# Recognition of ribosome-binding factor A by a helical minibinder

This site on bacterial ribosome-binding factor A poses a problem of mixed chemistry. Its helices expose nonpolar side chains among charges of both signs, while neighbouring strands offer hydroxyl and backbone groups. A partner must cover the oily surface while compensating the polar groups for any water it displaces.

Target sequence: MATRRAMRLGSQIKEELSLILFQEVRDPRIGLVTVIDVVLTPDLKRSKVYVSITGSPEDRKATLASLERAGKFIRHKLAERLAIRFTPEIVFYLDTSIDYGERIDRLLAEIKSKPESP

Starting binder, 75 residues: MEELRRALEEMARELEEAERRYGSAGNAFEKFARAARYVLENAERMSEEERRRNFLLLAEARGLMIELRERRAAQ

Backbone model:
């Protein structure tokens, strides 16, 4: 029960955070932030948000620090979108081990793999 | 619907610019363009949740494609 609930909430958080970052955090001086995965702790109090960030190592570090400083603002926006009683805390992690080609192909295939799903 | 079209067209332009700046990366842009066209052509038959899900898949792919090009250019 809790595991299914945690997975559903994690997927929802990933979607909402992706929109928030796409719409609200569009500073050309800050690198492009892409949400890779969201994993909730079993108690549902903390959301581990794995992100990929463009730019040099210095740019990525600066962007991550900016996200962390904006954590309360981002959590507030997330709470507005989720309409749930308790919104998890947000902790950002830089994901540095992505196979970009494979993931890109998988993402695009998800769109085309379901044209005949009833 | 105009908002979805505008956003997807903007993503395509960003990827095209990255390809000009950093060089071609095989068929990745072509695959993106086909998927984006599929979403736009079928948007009215999709639920709002399906459109949102498909938009977010394209947005994630765009971010990764730009990052991949940038990293390869830095090598």
């Amino acid at each position: 029960m809790a595991t299914r609930r945690a997975m559903r909430l994690g997927s929802q958080i990933k979607e909402e955070l992706s929109l928030i970052l796409f719409q609200e955090v569009r500073d050309p001086r800050i690198g492009l932030v892409t949400v890779i995965d969201v994993v909730l702790t079993p108690d549902l109090k903390r959301s581990k948000v794995y992100v990929s960030i463009t730019g040099s190592p210095e740019d990525r570090k600066a962007t991550l620090a900016s996200l962390e400083r904006a954590g309360k603002f981002i959590r507030h926006k997330l709470a507005e979108r989720l309409a749930i009683r308790f919104t998890p805390e947000i902790v950002f992690y830089l994901d540095t081990s992505i196979d970009y080609g494979e993931r890109i192909d998988r993402l695009l295939a998800e769109i085309k793999s379901k044209p005949e799903s009833p | 619907m105009e908002e979805l079209r505008r956003a997807l067209e903007e993503m395509a332009r960003e990827l095209e610019e990255a390809e000009r700046r950093y060089g071609s990366a095989g068929n990745a842009f072509e695959k993106f363009a086909r998927a984006a066209r599929y979403v736009l052509e079928n948007a009215e038959r999709m639920s709002e949740e399906e459109r949102r899900r498909n938009f977010l898949l394209l947005a994630e792919a765009r971010g990764l494609m730009i990052e991949l090009r940038e990293r390869r250019a830095a090598q």

All structures and effects on binding described here are computed predictions, not measurements.

The binder's third helix makes most of the starting contacts. Its F55 and L56 meet the target helix bearing L19 and F22, its middle lies against the target helix running from Y100 to I111, and its far end reaches target S52, T54 and G55. Each variant is compared with the parent sequence, the best design so far, and its substitutions are kept only if it improves on that parent.

## E67Q

If the binder is edited by E67Q, it is predicted to bind the target more strongly. In the third helix, binder E67 hydrogen-bonds to target S52 and Y100. Glutamine still rests against Y100 but bonds instead to the backbone of target I53, perhaps because an amide can donate hydrogen bonds as well as accept them. Elsewhere, binder A35 gains contact with target I111, and binder R71 loses its hydrogen bond to Y100. E67Q is kept.

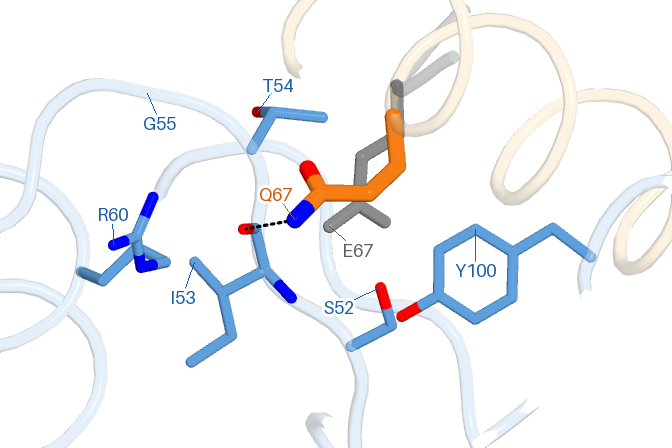
E67Q, with the old side chain gray, the new one orange, and target residues including S52, I53 and Y100 blue. Here and below, any dashes link polar atoms that lie close in one sampled model; some don't hold up in repeat predictions, and the text doesn't count them.

## R62M

When it comes to R62M, predicted binding gets far worse. Binder R62, midway along the third helix, lies against target L32. Methionine might seem a good partner for leucine, but the variant cannot be placed reliably on the target, and that contact alone does not explain why. R62 stays.

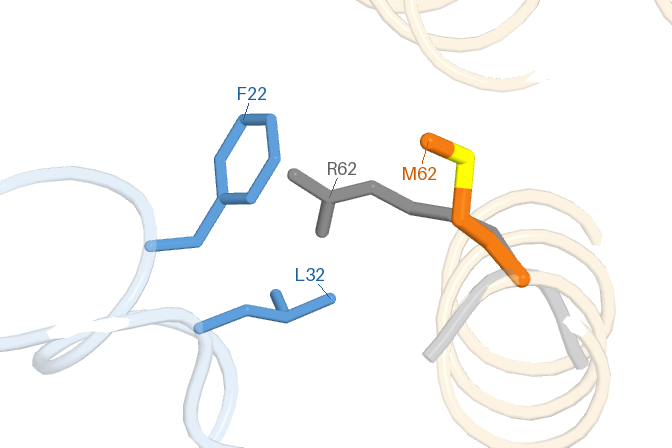
R62M overlaid on the parent's pose, beside target F22 and L32.

## K31N, R52H and M65W

Carrying K31N, R52H and M65W, the binder is expected to attach far less firmly. In the parent, K31 and R52 form salt bridges with target D105 and E16 respectively, and M65 touches target I104. No dependable complex emerges for the variant, which is dropped. Lost charge pairing or crowding by tryptophan could each be responsible.

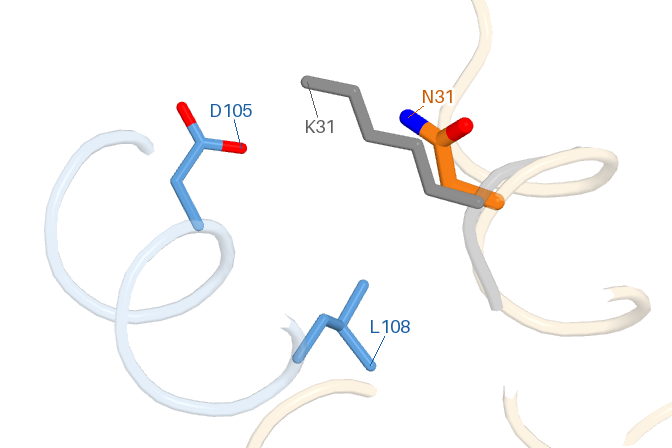
K31N overlaid on the parent's pose, near target D105 and L108.

## F55Q

The F55Q variant is classed, by prediction, as strongly affinity-reducing. The ring of binder F55 covers target L19 and F22, and with glutamine there the binding geometry becomes uncertain. A polar amide is probably a poor cover for this nonpolar patch. F55 is retained.

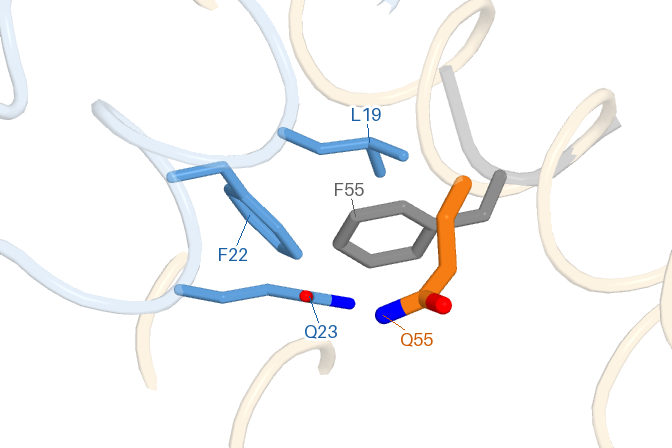
F55Q with target L19, F22 and Q23.

## E10R and M65I

With E10R and M65I, the modelled association seems to improve. In the binder's first helix, E10 has no persistent partner, whereas arginine lies against target F22 and hydrogen-bonds to its backbone, a dual role suited to a long chain tipped with donors. Binder I65 preserves the contact with target I104. Binder R62 also gains contact with F22, and binder E70 with target G55. Both substitutions are kept, though their contributions cannot be separated.

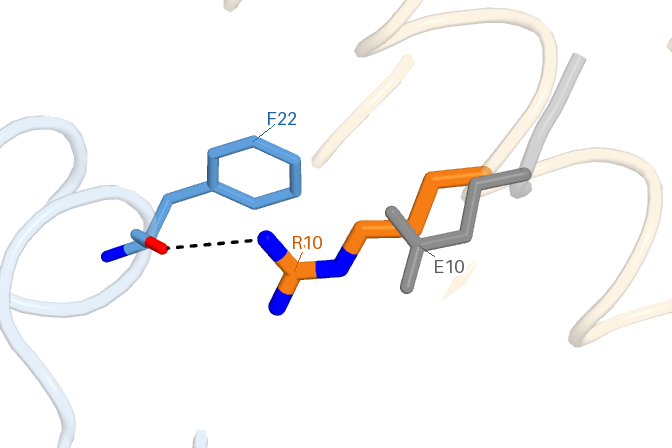
E10R beside target F22.

## R10D and N54V

For binding to the target, R10D with N54V is predicted to be very harmful. The parent uses R10 against target F22 and N54 against target I111, while the variant has no trustworthy placement. Aspartate lacks arginine's reach and donor groups, which may matter, but valine's weak helix preference could also contribute. Neither is kept.

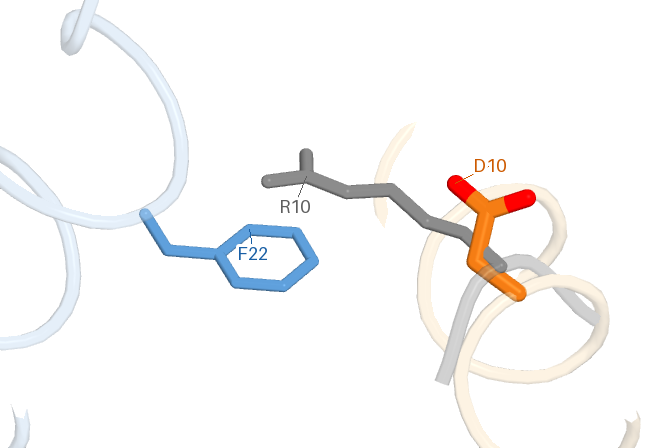
R10D overlaid on the parent's pose, next to target F22.

## E14K and V39Y

If the binder receives E14K and V39Y, it is predicted to bind less strongly. Binder E14 only grazes target L32, and lysine finds no lasting partner. Position 39, in the second helix, skims target I111 as either residue. Although binder A35 gains target L108, both R10 and R62 of the binder lose hold of target F22, suggesting an indirect cost. The parent sequence stands.

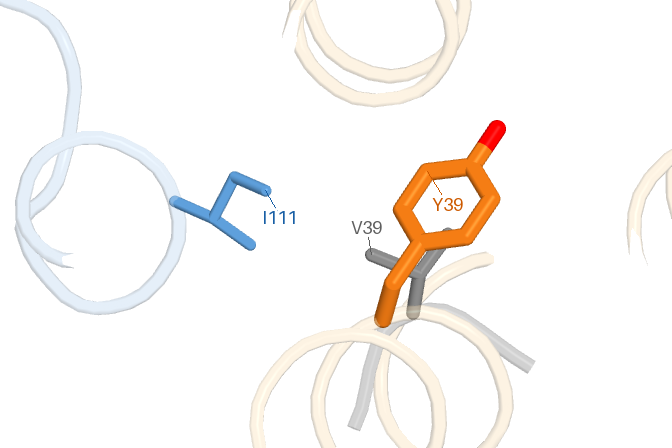
V39Y beside target I111.

## R52N, L64Y and E70N

As for R52N, L64Y and E70N, computed binding gets much worse. Along the parent's third helix, R52 pairs with target E15 and E16, L64 nestles among target I36, Y100, R103 and I104, and E70 bonds to the backbone of target G55. The variant finds no convincing arrangement and is discarded. Tyrosine may overfill leucine's space, though the lost charges offer another explanation.

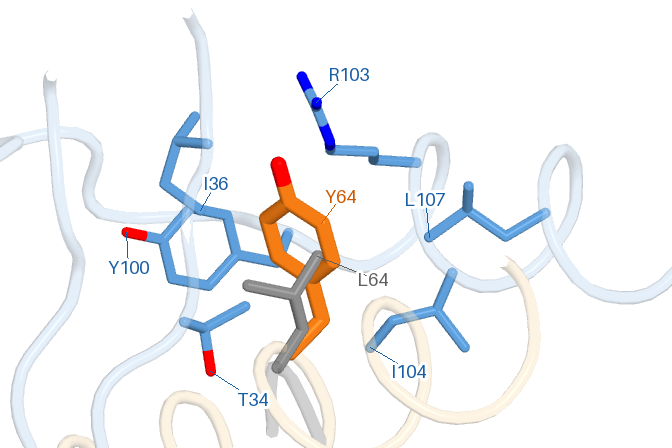
L64Y overlaid on the parent's pose, among target residues including I36, Y100, R103 and I104.

## K31E and Q67E

Carrying K31E and Q67E, the binder is predicted to attach more firmly. The restored E67 exchanges backbone hydrogen bonds for bonds to target S52 and Y100, and fits against target S52, I53 and T54. Binder L68 regains contact with Y100. In the second helix, E31 replaces a salt bridge to target D105 with an apposition of like charges, so its contacts offer no reason for a gain.

Both substitutions are kept. Since glutamine is preferred at 67 in the earlier setting, either that preference depends on context or K31E outweighs the reversal.

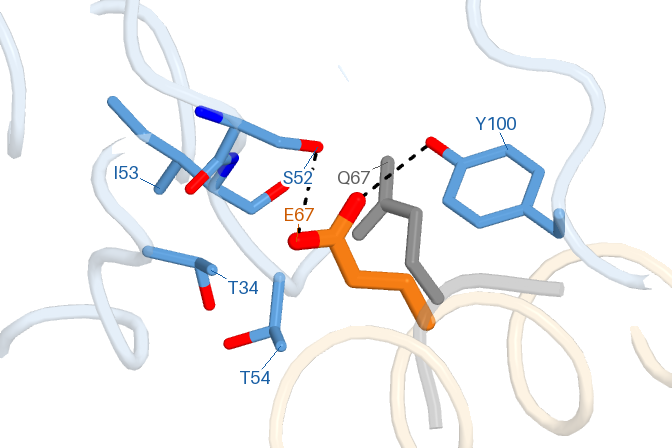
Q67E with target T34, S52, I53, T54 and Y100.

## A28S and E31K

The variant with A28S and E31K is classed as affinity-reducing in the prediction. Neither alanine nor serine at binder position 28 keeps a target contact, while K31 recovers its salt bridge with target D105. These contacts do not explain the decline, but they show that an added salt bridge need not mean a better design. Both substitutions are set aside.

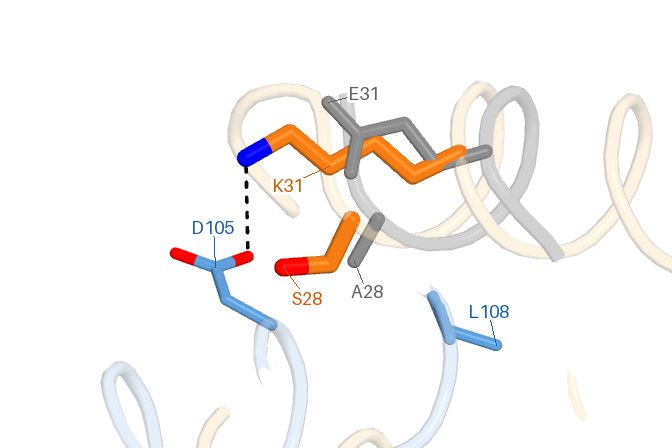
E31K and A28S near target D105 and L108.

## R10D and V39M

With R10D and V39M, the modelled association seems to deteriorate sharply. Binder D10 gives up arginine's packing and backbone hydrogen bond at target F22, and M39 loses valine's marginal contact with target I111. Removing a positive charge from beside target R26 is evidently no remedy. The pair is dropped, and suspicion again falls on aspartate, although it is not isolated.

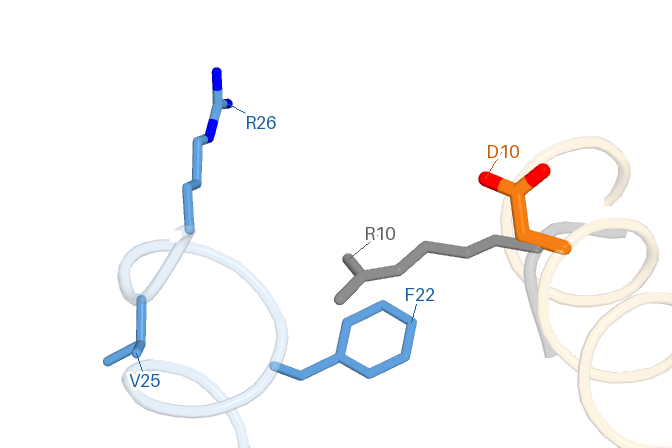
R10D with target F22, V25 and R26.

## L57A and E70L

For predicted binding, L57A with E70L is harmful. Binder L57 spans target E110 and I111, whereas the shorter alanine reaches only I111. Binder L70 still touches target T54, but its side chain cannot hydrogen-bond to the G55 backbone. Binder E67 also leaves target S52 and I53 and pairs with target R60. Either thinner packing or this polar rearrangement could account for the loss, and the parent is retained.

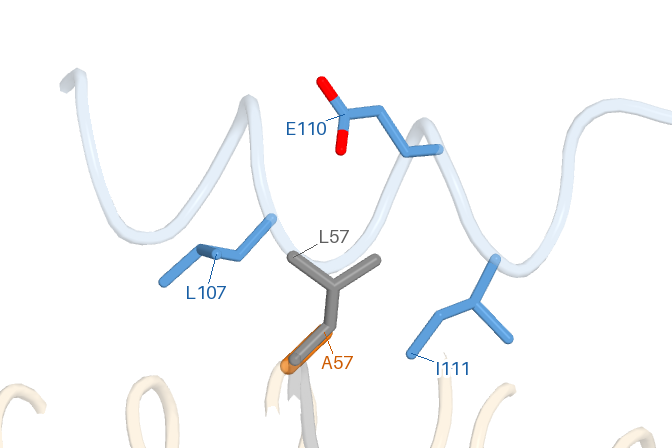
L57A beside target L107, E110 and I111.

## F32M and R52H

If edited by F32M and R52H, the binder is expected to bind far less strongly. The parent's F32 only brushes target L108, while its R52 bridges to target E15 and E16. The variant's position on the target is unresolved, and it is rejected. Histidine, shorter and mostly neutral, probably serves the acidic pair poorly, though F32 may also support the binder's own fold.

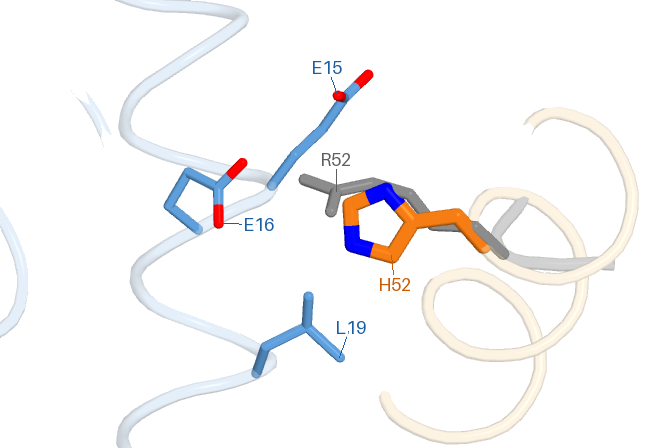
R52H with target E15, E16 and L19.

## A7F

When it comes to A7F, predicted binding gets far worse. In the first helix, binder A7 sits against target F22. Phenylalanine touches target Q23 as well, and binder E70 gains target G55, but binder E67 loses its packing against target S52 and I53. The bulky ring plausibly shifts the binder and spoils the fit at a distance. Alanine stays.

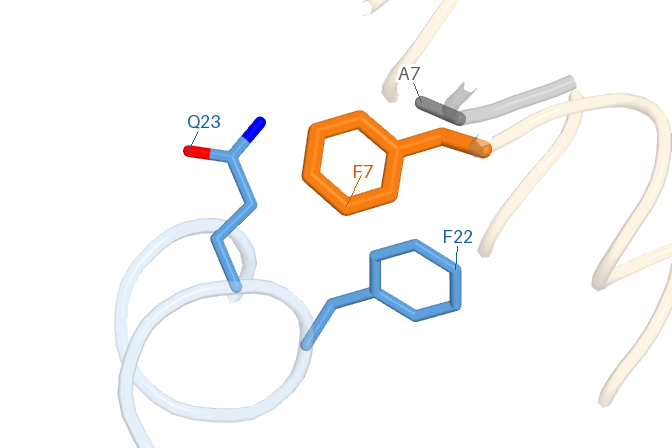
A7F beside target F22 and Q23.

## L57K

Carrying L57K, the binder is predicted to attach with about equal firmness. Lysine's methylene chain preserves leucine's contacts with target E110 and I111 and adds L107, while its amine pairs with E110. Binder R53, however, loses its own bridge to E110, so the exchange may simply cancel out. The parent sequence is unchanged.

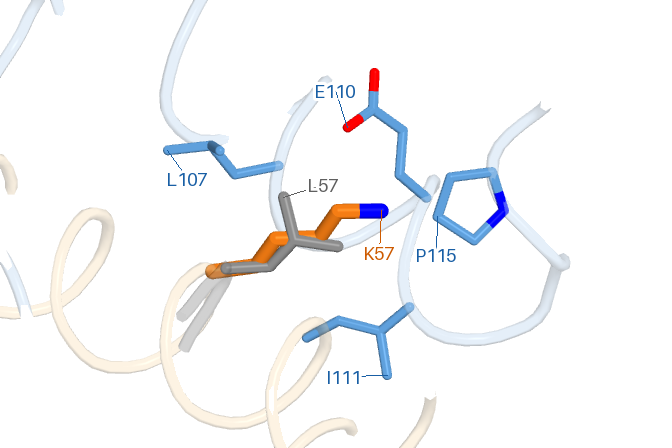
L57K with target L107, E110, I111 and P115.

## R10E and Y38F

The computed classification of R10E with Y38F is affinity-reducing. Binder E10 makes none of arginine's contacts with target F22. The ring at binder position 38 stays on target I111 and trades target K114 for K112, while binder E67 loses packing along target S52 to T54. The result fits a preference for arginine at 10, without clearing Y38F. Neither is kept.

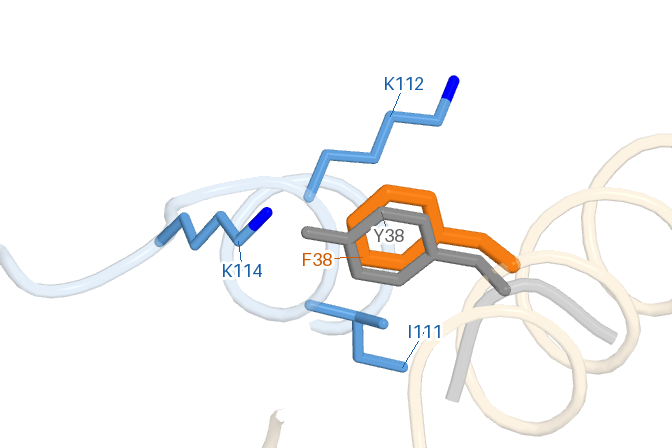
Y38F beside target I111, K112 and K114.

## A28S, L57K and R69M

With A28S, L57K and R69M, the predicted association seems to improve. Binder S28 now lightly touches target L108, and K57 again adds target L107 and takes over the E110 bridge from binder R53. Position 69, in the third helix, has no stable contact before or after, though binder R71 is no longer close to the like-charged target R60. All three are kept. Because L57K alone is neutral, the gain presumably involves the other substitutions or the combination.

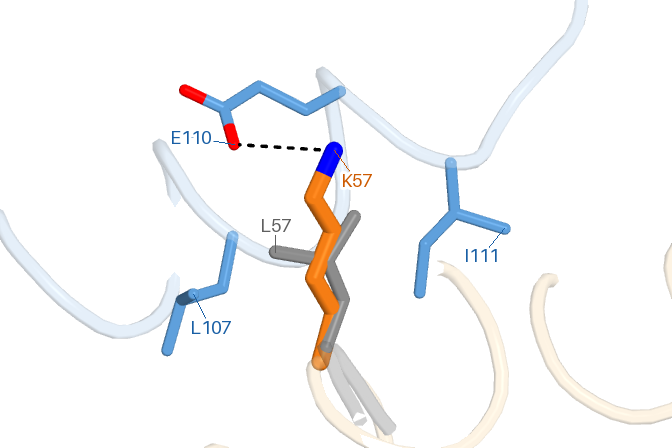
L57K among target L107, E110 and I111.

## K57Y, L68F and R71K

For binding to the target, the set K57Y, L68F and R71K is predicted to be harmful. Binder Y57 loses the salt bridge to target E110 and the contact with L107. Binder F68 meets target Y100 as leucine does, while K71 loses arginine's hydrogen bond to Y100 and lies near the positive target R60. These losses may outweigh new packing on target T34 and G55. The substitutions are not adopted.

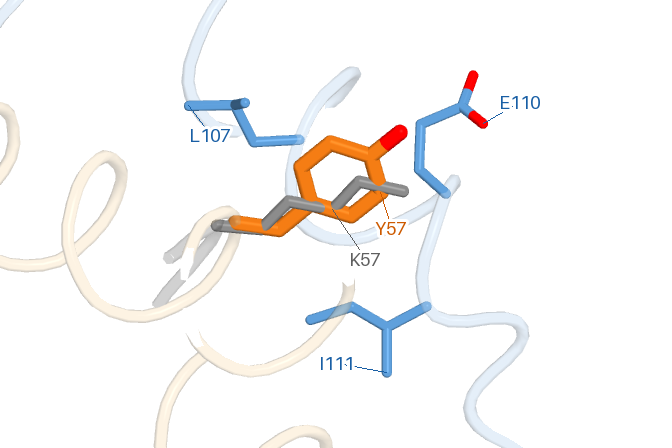
K57Y with target L107, E110 and I111.

## The resulting design

The best design carries E10R, A28S, K31E, L57K, M65I and R69M, with position 67 back at glutamate. It is predicted to bind far better than the starting binder, and its interface is modelled with confidence.

Final sequence: MEELRRALERMARELEEAERRYGSAGNSFEEFARAARYVLENAERMSEEERRRNFLKLAEARGLIIELMERRAAQ

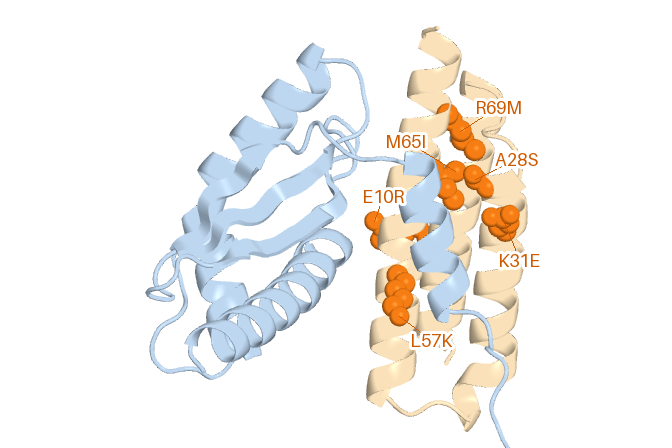
The final complex, with the target pale blue, the binder pale orange, and side chains that differ from the start as orange spheres.

## What this target wants from a binder

The predictions favor nonpolar cover for two helical patches. Around target L19 and F22, the binder does best with aromatic F55, small A7 and long R62, each supported by a single substitution, and probably with R10 as well. Along target Y100 to I111, the favored design presents aliphatic A61, L64, I65 and L68, flanked by Y38. Binder position 57 accepts leucine or lysine, both of which offer a sizeable aliphatic surface.

Polar groups complete the modelled fit. Binder R52 pairs with target E15 and E16, and the untested binder E60 with target K14 and R103. Binder E67, E70 and R71 supply hydrogen bonds around target S52, G55 and Y100, with glutamine also workable at 67.

The predictions disfavor a bulky ring at binder position 7, glutamine at 55 and methionine at 62. Less certainly, because the evidence comes from combined substitutions, they disfavor an acid at 10, a shorter neutral residue at 52 and tyrosine at 64. An added contact or salt bridge is best judged by what happens to the rest of the interface.